Engineer: The target is ribosome-binding factor A from Enterobacterales.

Target sequence: MVDYLYRQLKIANELKRQISNILQQNISDPRINKFITVTDLLILKDLSFAKIFIMLPYKEEISNNLKETIHYLNNTTGYIRYILKKRILLHNIPKLIFYPDFSLERGRYISNIIKNILKKNM

Starting minibinder sequence: SKMLPVVTSMFLKFLKYGNKDIVLESLKAAKLPSKELKKFLKAFEKLFKQVIKQLPEEERKKLEKIFKEFKKEVEEKIKKVEKEEKERN

The two are predicted to dock like this:
Amino acid sequence: MVDYLYRQLKIANELKRQISNILQQNISDPRINKFITVTDLLILKDLSFAKIFIMLPYKEEISNNLKETIHYLNNTTGYIRYILKKRILLHNIPKLIFYPDFSLERGRYISNIIKNILKKNM
Amino acid sequence: SKMLPVVTSMFLKFLKYGNKDIVLESLKAAKLPSKELKKFLKAFEKLFKQVIKQLPEEERKKLEKIFKEFKKEVEEKIKKVEKEEKERN
Repeated sequence: MVDYLYRQLKIANELKRQISNILQQNISDPRINKFITVTDLLILKDLSFAKIFIMLPYKEEISNNLKETIHYLNNTTGYIRYILKKRILLHNIPKLIFYPDFSLERGRYISNIIKNILKKNM
Repeated sequence: SKMLPVVTSMFLKFLKYGNKDIVLESLKAAKLPSKELKKFLKAFEKLFKQVIKQLPEEERKKLEKIFKEFKKEVEEKIKKVEKEEKERN
């Protein structure tokens, strides 16, 4: 039973790696910043949906560019899923929904605290 | 043990998003036995108590409230699963 949750974690990590690569290497729209960062990926409803959180370099977050990037990515999910089908051995690739991540600095702070606790508990 | 990576990942999401619903949904989908739910909650709470001391007081108050609600819901789920396990046996 915990194996289910562990498998979901491993799949989420692999999807995050592959989507990060696709956004950097396979998206060529001139309106889209090459330096899109995938900060997190959440699998929901037994692989039916994946929420993908992204951010842009600091300058781009101040402008409308982040909203436009999110809109573009959410209209490009079919292409991204097509590429994922070739790279990942899953029968059904989850539906993809992109969201802005406004919490990266907080997430880094918390992750460092957790890392230190886990090292001491080892 | 697969429990620690799972708990750590879900705990990070709980803290980053200040949101119990993602973790609760995952636990419902996993259909864990009551023993595993208890192990999950114990490990999750241990991490929470260690991390909460390192957070600013205002964040501590907000997260303690959310954690209290989360713990109550998981404990309710454990009782429900225990009842189902006894009825099956």

Analyst: The structures and binding effects are all computed rather than measured, so they may be mistaken.

Engineer: What does K13P do to the starting binder?

Analyst: Predicted affinity is lower. Lys13, in the binder's first helix, forms a salt bridge with target Asp40 and lies against target Leu42. With proline, the binder cannot be placed reliably. Proline removes the charge and tends to disrupt helices, and either could be responsible.

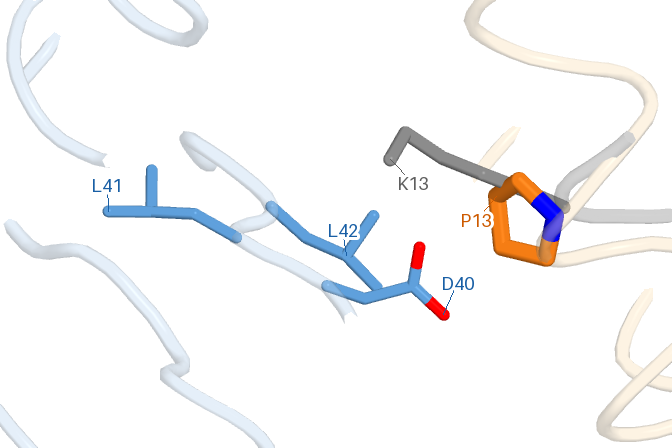
K13P near target Asp40, Leu41 and Leu42, with the old side chain gray, the new one orange and target residues blue. Throughout, dashed lines are the polar contacts of just the one model drawn; the text goes by what most predictions agree on, which may be fewer bonds.

Engineer: What about L4M+K13L?

Analyst: The modelled interaction gets weaker. Binder position 4, also in the first helix, has no consistent target contact before or after. Leucine at 13 still meets target Leu42 but cannot pair with Asp40. Losing that salt bridge plausibly outweighs the contacts gained elsewhere, though the swaps are not separated.

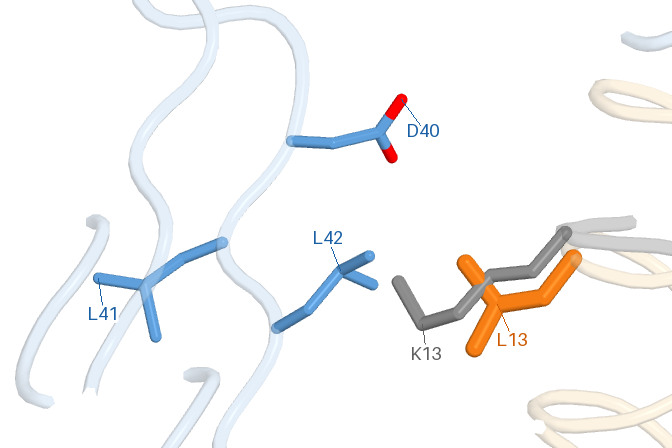
K13L beside target Asp40, Leu41 and Leu42.

Engineer: How does S9A fare?

Analyst: Predicted affinity is about the same, so the starting design remains the incumbent. Serine and alanine at this first-helix position both rest against target Leu9, suggesting that the hydroxyl adds little.

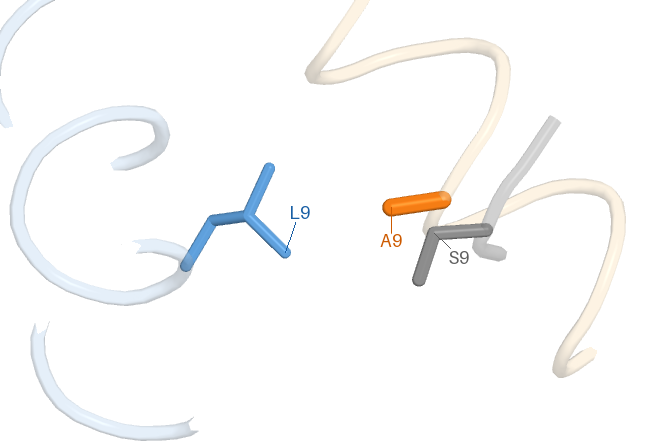
S9A next to target Leu9.

Engineer: And F11Y+L55F?

Analyst: The predicted effect is strongly negative. Binder Phe11, in the first helix, contacts target Ile114, while binder Leu55, in a loop, contacts target Tyr109. The variant has no dependable bound arrangement. A hydroxyl in a nonpolar setting or a bulky ring replacing leucine could spoil the fit, but neither can be singled out.

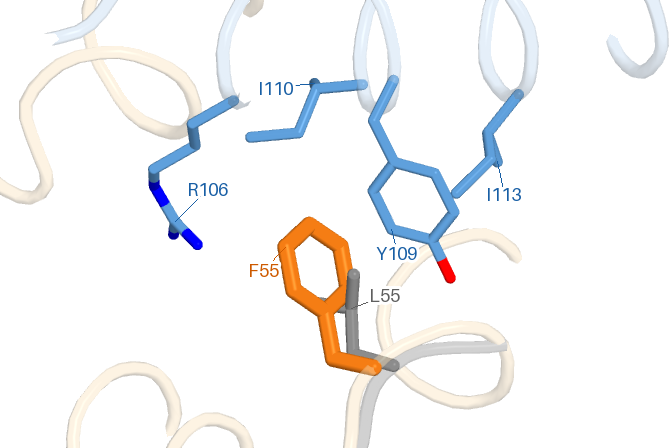
L55F laid onto the earlier design's pose, with target Arg106, Tyr109, Ile110 and Ile113.

Engineer: What happens with A30I+E36L?

Analyst: Predicted affinity is much lower. Ala30, in the binder's second helix, sits against target Tyr4 and Leu5. Glu36, in its third helix, hydrogen-bonds to the backbone of target Val2. The variant's placement is uncertain, so I can only infer that branched isoleucine crowds a snug site, that the missing hydrogen bond matters, or both.

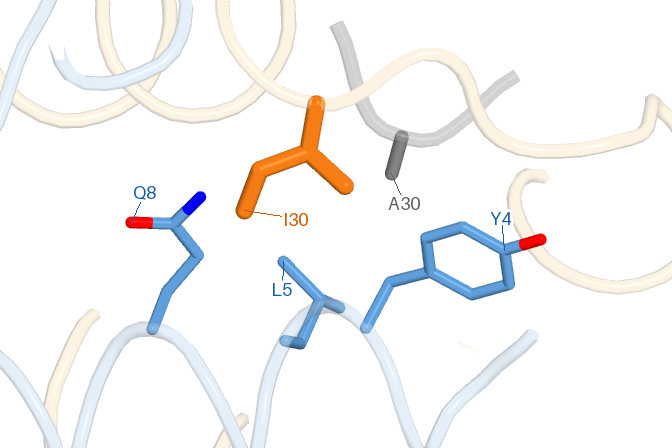
A30I with target Tyr4, Leu5 and Gln8.

Engineer: What does S26K do?

Analyst: The modelled interaction gets much stronger, and this variant becomes the incumbent. Ser26, in the binder's second helix, only grazes target Leu5. Lysine hydrogen-bonds to target Gln8 and the backbone of target Ile43, so its length probably brings a donor to acceptors that serine cannot reach. Elsewhere, binder Lys16 gains a backbone hydrogen bond with target Arg106, and binder Glu25 bonds to the backbone of target Lys45.

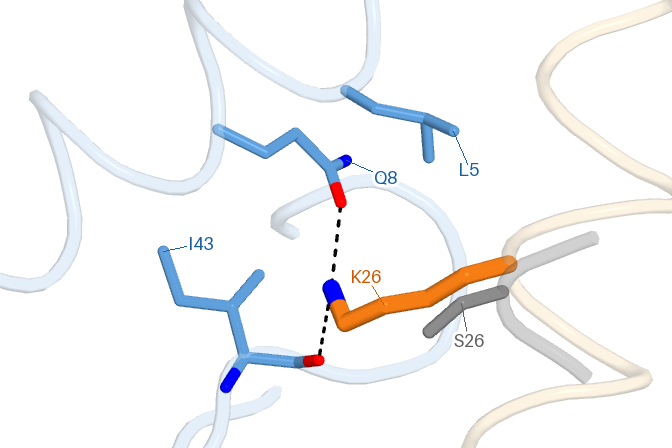
S26K with target Leu5, Gln8 and Ile43.

Engineer: With Lys26 carried forward, what about A29E?

Analyst: The predicted effect is roughly neutral, and the swap is not kept. Ala29, in the binder's second helix, touches target Tyr4. Glutamate keeps that contact, reaches target Lys45, and hydrogen-bonds to Tyr4 and the Lys45 backbone. However, binder Glu25 loses its own bond to that backbone, so this may be largely an exchange of partners.

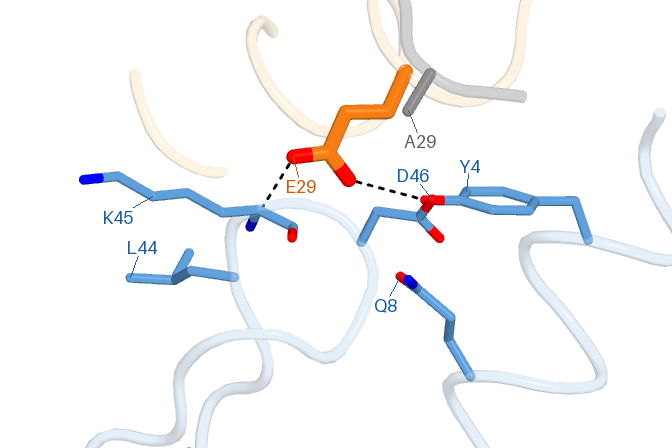
A29E among target Tyr4, Gln8, Leu44, Lys45 and Asp46.

Engineer: How does P5V+Q54L compare with the incumbent?

Analyst: Its predicted affinity is lower. Binder position 5, in the first helix, still touches target Tyr6. Loop position 54 retains its backbone hydrogen bond with target Tyr109 and its contact with Ile113. Other contacts shift, with binder Leu12 leaving target Ile110 and binder Lys16 leaving target Ser103 and Gly107, but those at the swapped positions don't explain the decline.

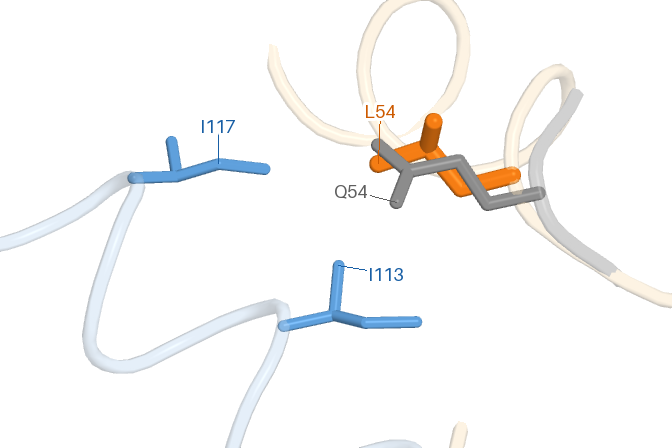
Q54L beside target Ile113 and Ile117.

Engineer: And K16N?

Analyst: The modelled interaction gets far weaker. Lys16, in the binder's first helix, forms salt bridges with target Asp40 and Asp101, touches Ser103 and Gly107, and has that backbone bond with Arg106. With asparagine, no trustworthy pose emerges. A short, neutral side chain presumably cannot link those acidic residues as a long, positive one does.

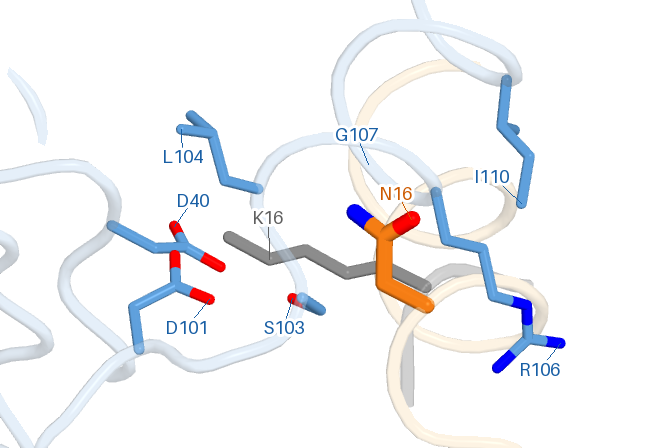
K16N amid target residues including Asp40, Asp101, Ser103, Arg106 and Gly107.

Engineer: What comes of E59V?

Analyst: The predicted effect is negative. Glu59, in the binder's fourth helix, forms a salt bridge with target Arg106, whereas valine makes no lasting contact. Binder Leu15 also loses its backbone bond with Arg106, and nearby packing rearranges. The acid may help hold that arginine in position.

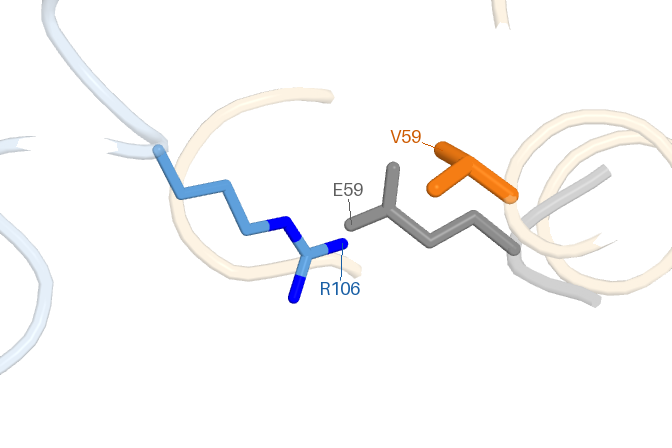
E59V near target Arg106.

Engineer: How about K16W+L32T?

Analyst: Predicted affinity is far lower, and the binder's position on the target becomes unclear. Tryptophan cannot reproduce the salt bridges from binder Lys16 to target Asp40 and Asp101. Binder Leu32, in a loop, only brushes target Met1, Val2 and Leu5 in the incumbent. Given K16N, losing the lysine could be enough, although L32T may contribute.

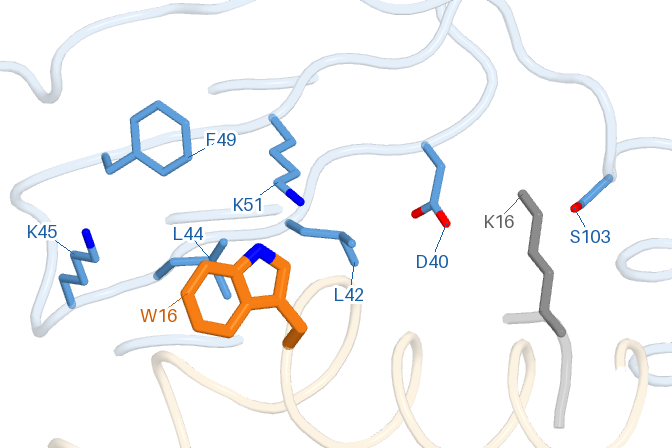
K16W laid onto the earlier design's pose, with target residues including Asp40, Leu42 and Ser103.

Engineer: What does E59L give?

Analyst: A weaker modelled interaction. Leucine only skims target Arg106, and the salt bridge is gone. So are the bonds from binder Lys16 to target Arg106 and from binder Glu25 to target Lys45. Together with valine, this suggests that nonpolar bulk cannot stand in for the negative charge.

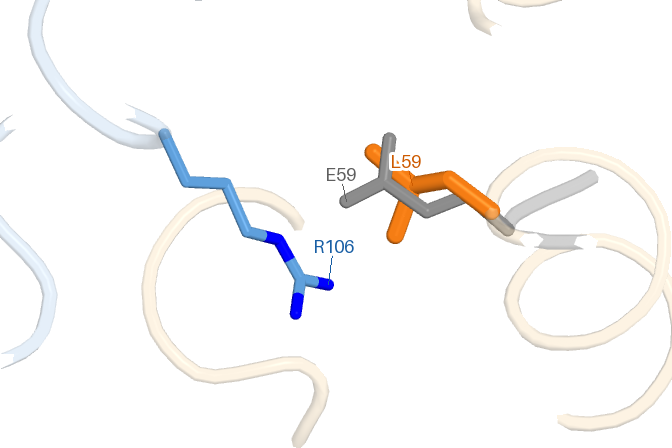
E59L near target Arg106.

Engineer: And K26T+V51I?

Analyst: This pair has a large negative predicted effect. Threonine at binder position 26 loses the hydrogen bonds to target Gln8 and Ile43, leaving faint contact with Leu5 and Gln8. In the binder's third helix, isoleucine at 51 meets target Ile114 and Ile117, where valine meets Ile113. Threonine's short reach fits the pattern seen with serine, but the altered packing could also matter.

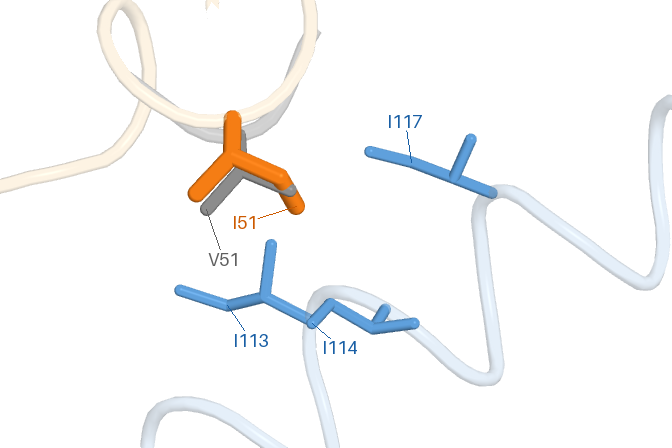
V51I with target Ile113, Ile114 and Ile117.

Engineer: What about K26Q alone?

Analyst: Predicted affinity is lower. Glutamine keeps the hydrogen bond to the backbone of target Ile43 but loses the one to Gln8. Lysine's longer chain and charged tip seem better suited to engaging both.

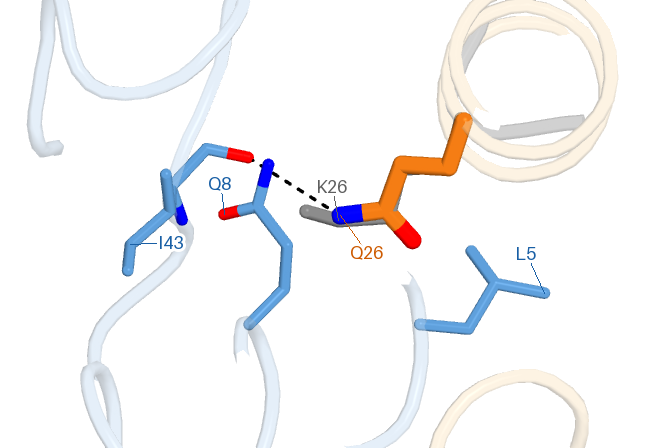
K26Q with target Leu5, Gln8 and Ile43.

Engineer: How does K13R+G18R fare?

Analyst: Predicted affinity is higher, and both swaps join Lys26 in the incumbent. Binder Arg13 preserves the salt bridge with target Asp40 and the contact with Leu42. In a binder loop, Gly18 has no regular partner, whereas Arg18 lies against target Arg106. That brings like charges close, although arginines can stack their flat ends. Binder Glu36 also gains a bond to the backbone of target Val2, while binder Met10 loosens from target Leu5. The benefit could come from either swap or both.

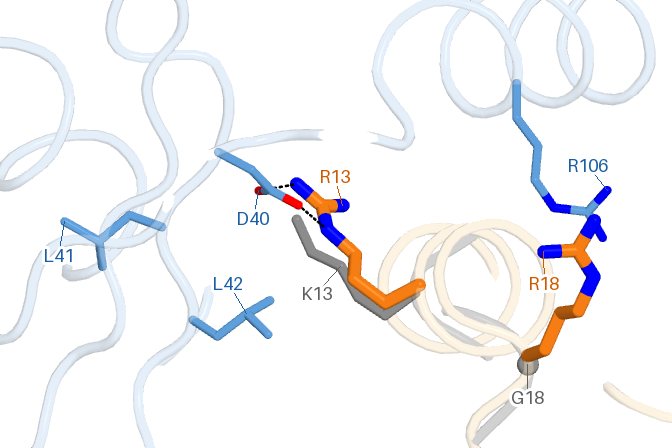
K13R+G18R with target Asp40, Leu41, Leu42 and Arg106.

Engineer: On that background, what does Q54H do?

Analyst: The modelled interaction is essentially unchanged, so the binder keeps Gln54. Histidine retains the backbone bond with target Tyr109 and the contact with Ile113, and binder Val51 picks up target Ile117. Either polar side chain appears able to serve in this loop.

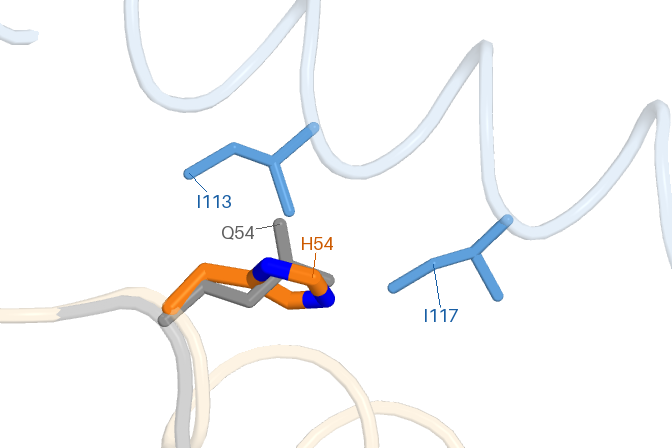
Q54H beside target Ile113 and Ile117.

Engineer: And M10L+A29E?

Analyst: Predicted affinity stays about level, and the incumbent stands. Met10, in the binder's first helix, has only marginal contact with target Leu5, and leucine has none that persists. Binder Glu29 adds hydrogen bonds to target Tyr4 and the backbones of Lys45 and Asp46. Again there is no evident benefit, perhaps because stripping water from glutamate offsets the new bonds.

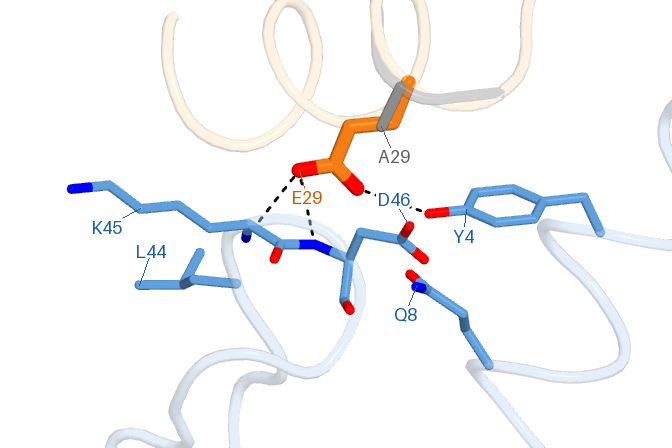
A29E with target Tyr4, Gln8, Leu44, Lys45 and Asp46.

Engineer: Which design comes out best overall?

Analyst: The one carrying K13R+G18R+S26K. Its predicted affinity is much higher than the starting binder's, and its interface is modelled with confidence.

Final sequence: SKMLPVVTSMFLRFLKYRNKDIVLEKLKAAKLPSKELKKFLKAFEKLFKQVIKQLPEEERKKLEKIFKEFKKEVEEKIKKVEKEEKERN

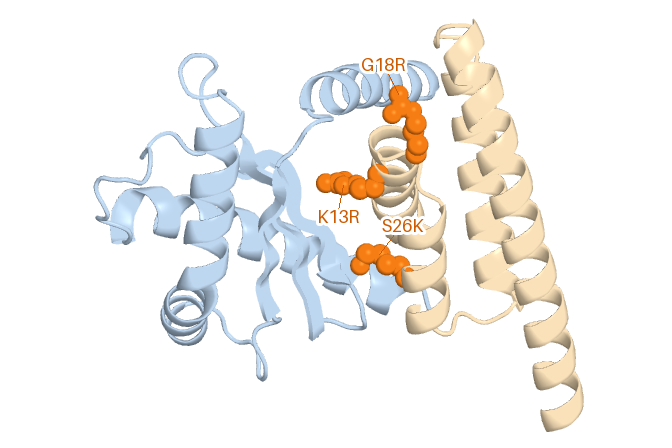
The whole final complex, with the target pale blue, the binder pale orange and the side chains from K13R+G18R+S26K as orange spheres.

Engineer: What does this target want from a binder?

Analyst: The predictions favor long, charged side chains that reach specific polar partners. The clearest cases are binder Lys26 for target Gln8 and the Ile43 backbone, binder Lys16 for target Asp40 and Asp101, and binder Glu59 for target Arg106. A positive residue at binder position 13 suits target Asp40, with Arg13 and Arg18 supported only as a pair.

They also favor preserving the surrounding nonpolar fit. Binder Phe11, Leu12, Leu15, Val51 and Leu55 cover the target helix bearing Tyr109, Ile110, Ile113 and Ile114. Binder Val6 and Ala30 meet the target's first helix, and binder Tyr17 lies over target Leu42 and Phe53 while bonding to Asp40.

The predictions argue against proline at binder position 13, shorter neutral residues at 26, and removing the charge at 16 or 59. Larger residues at 11, 30, 51 and 55 call for caution, though that evidence comes only from paired swaps. Extra hydrogen bonds, as Glu29 shows, do not by themselves raise predicted affinity.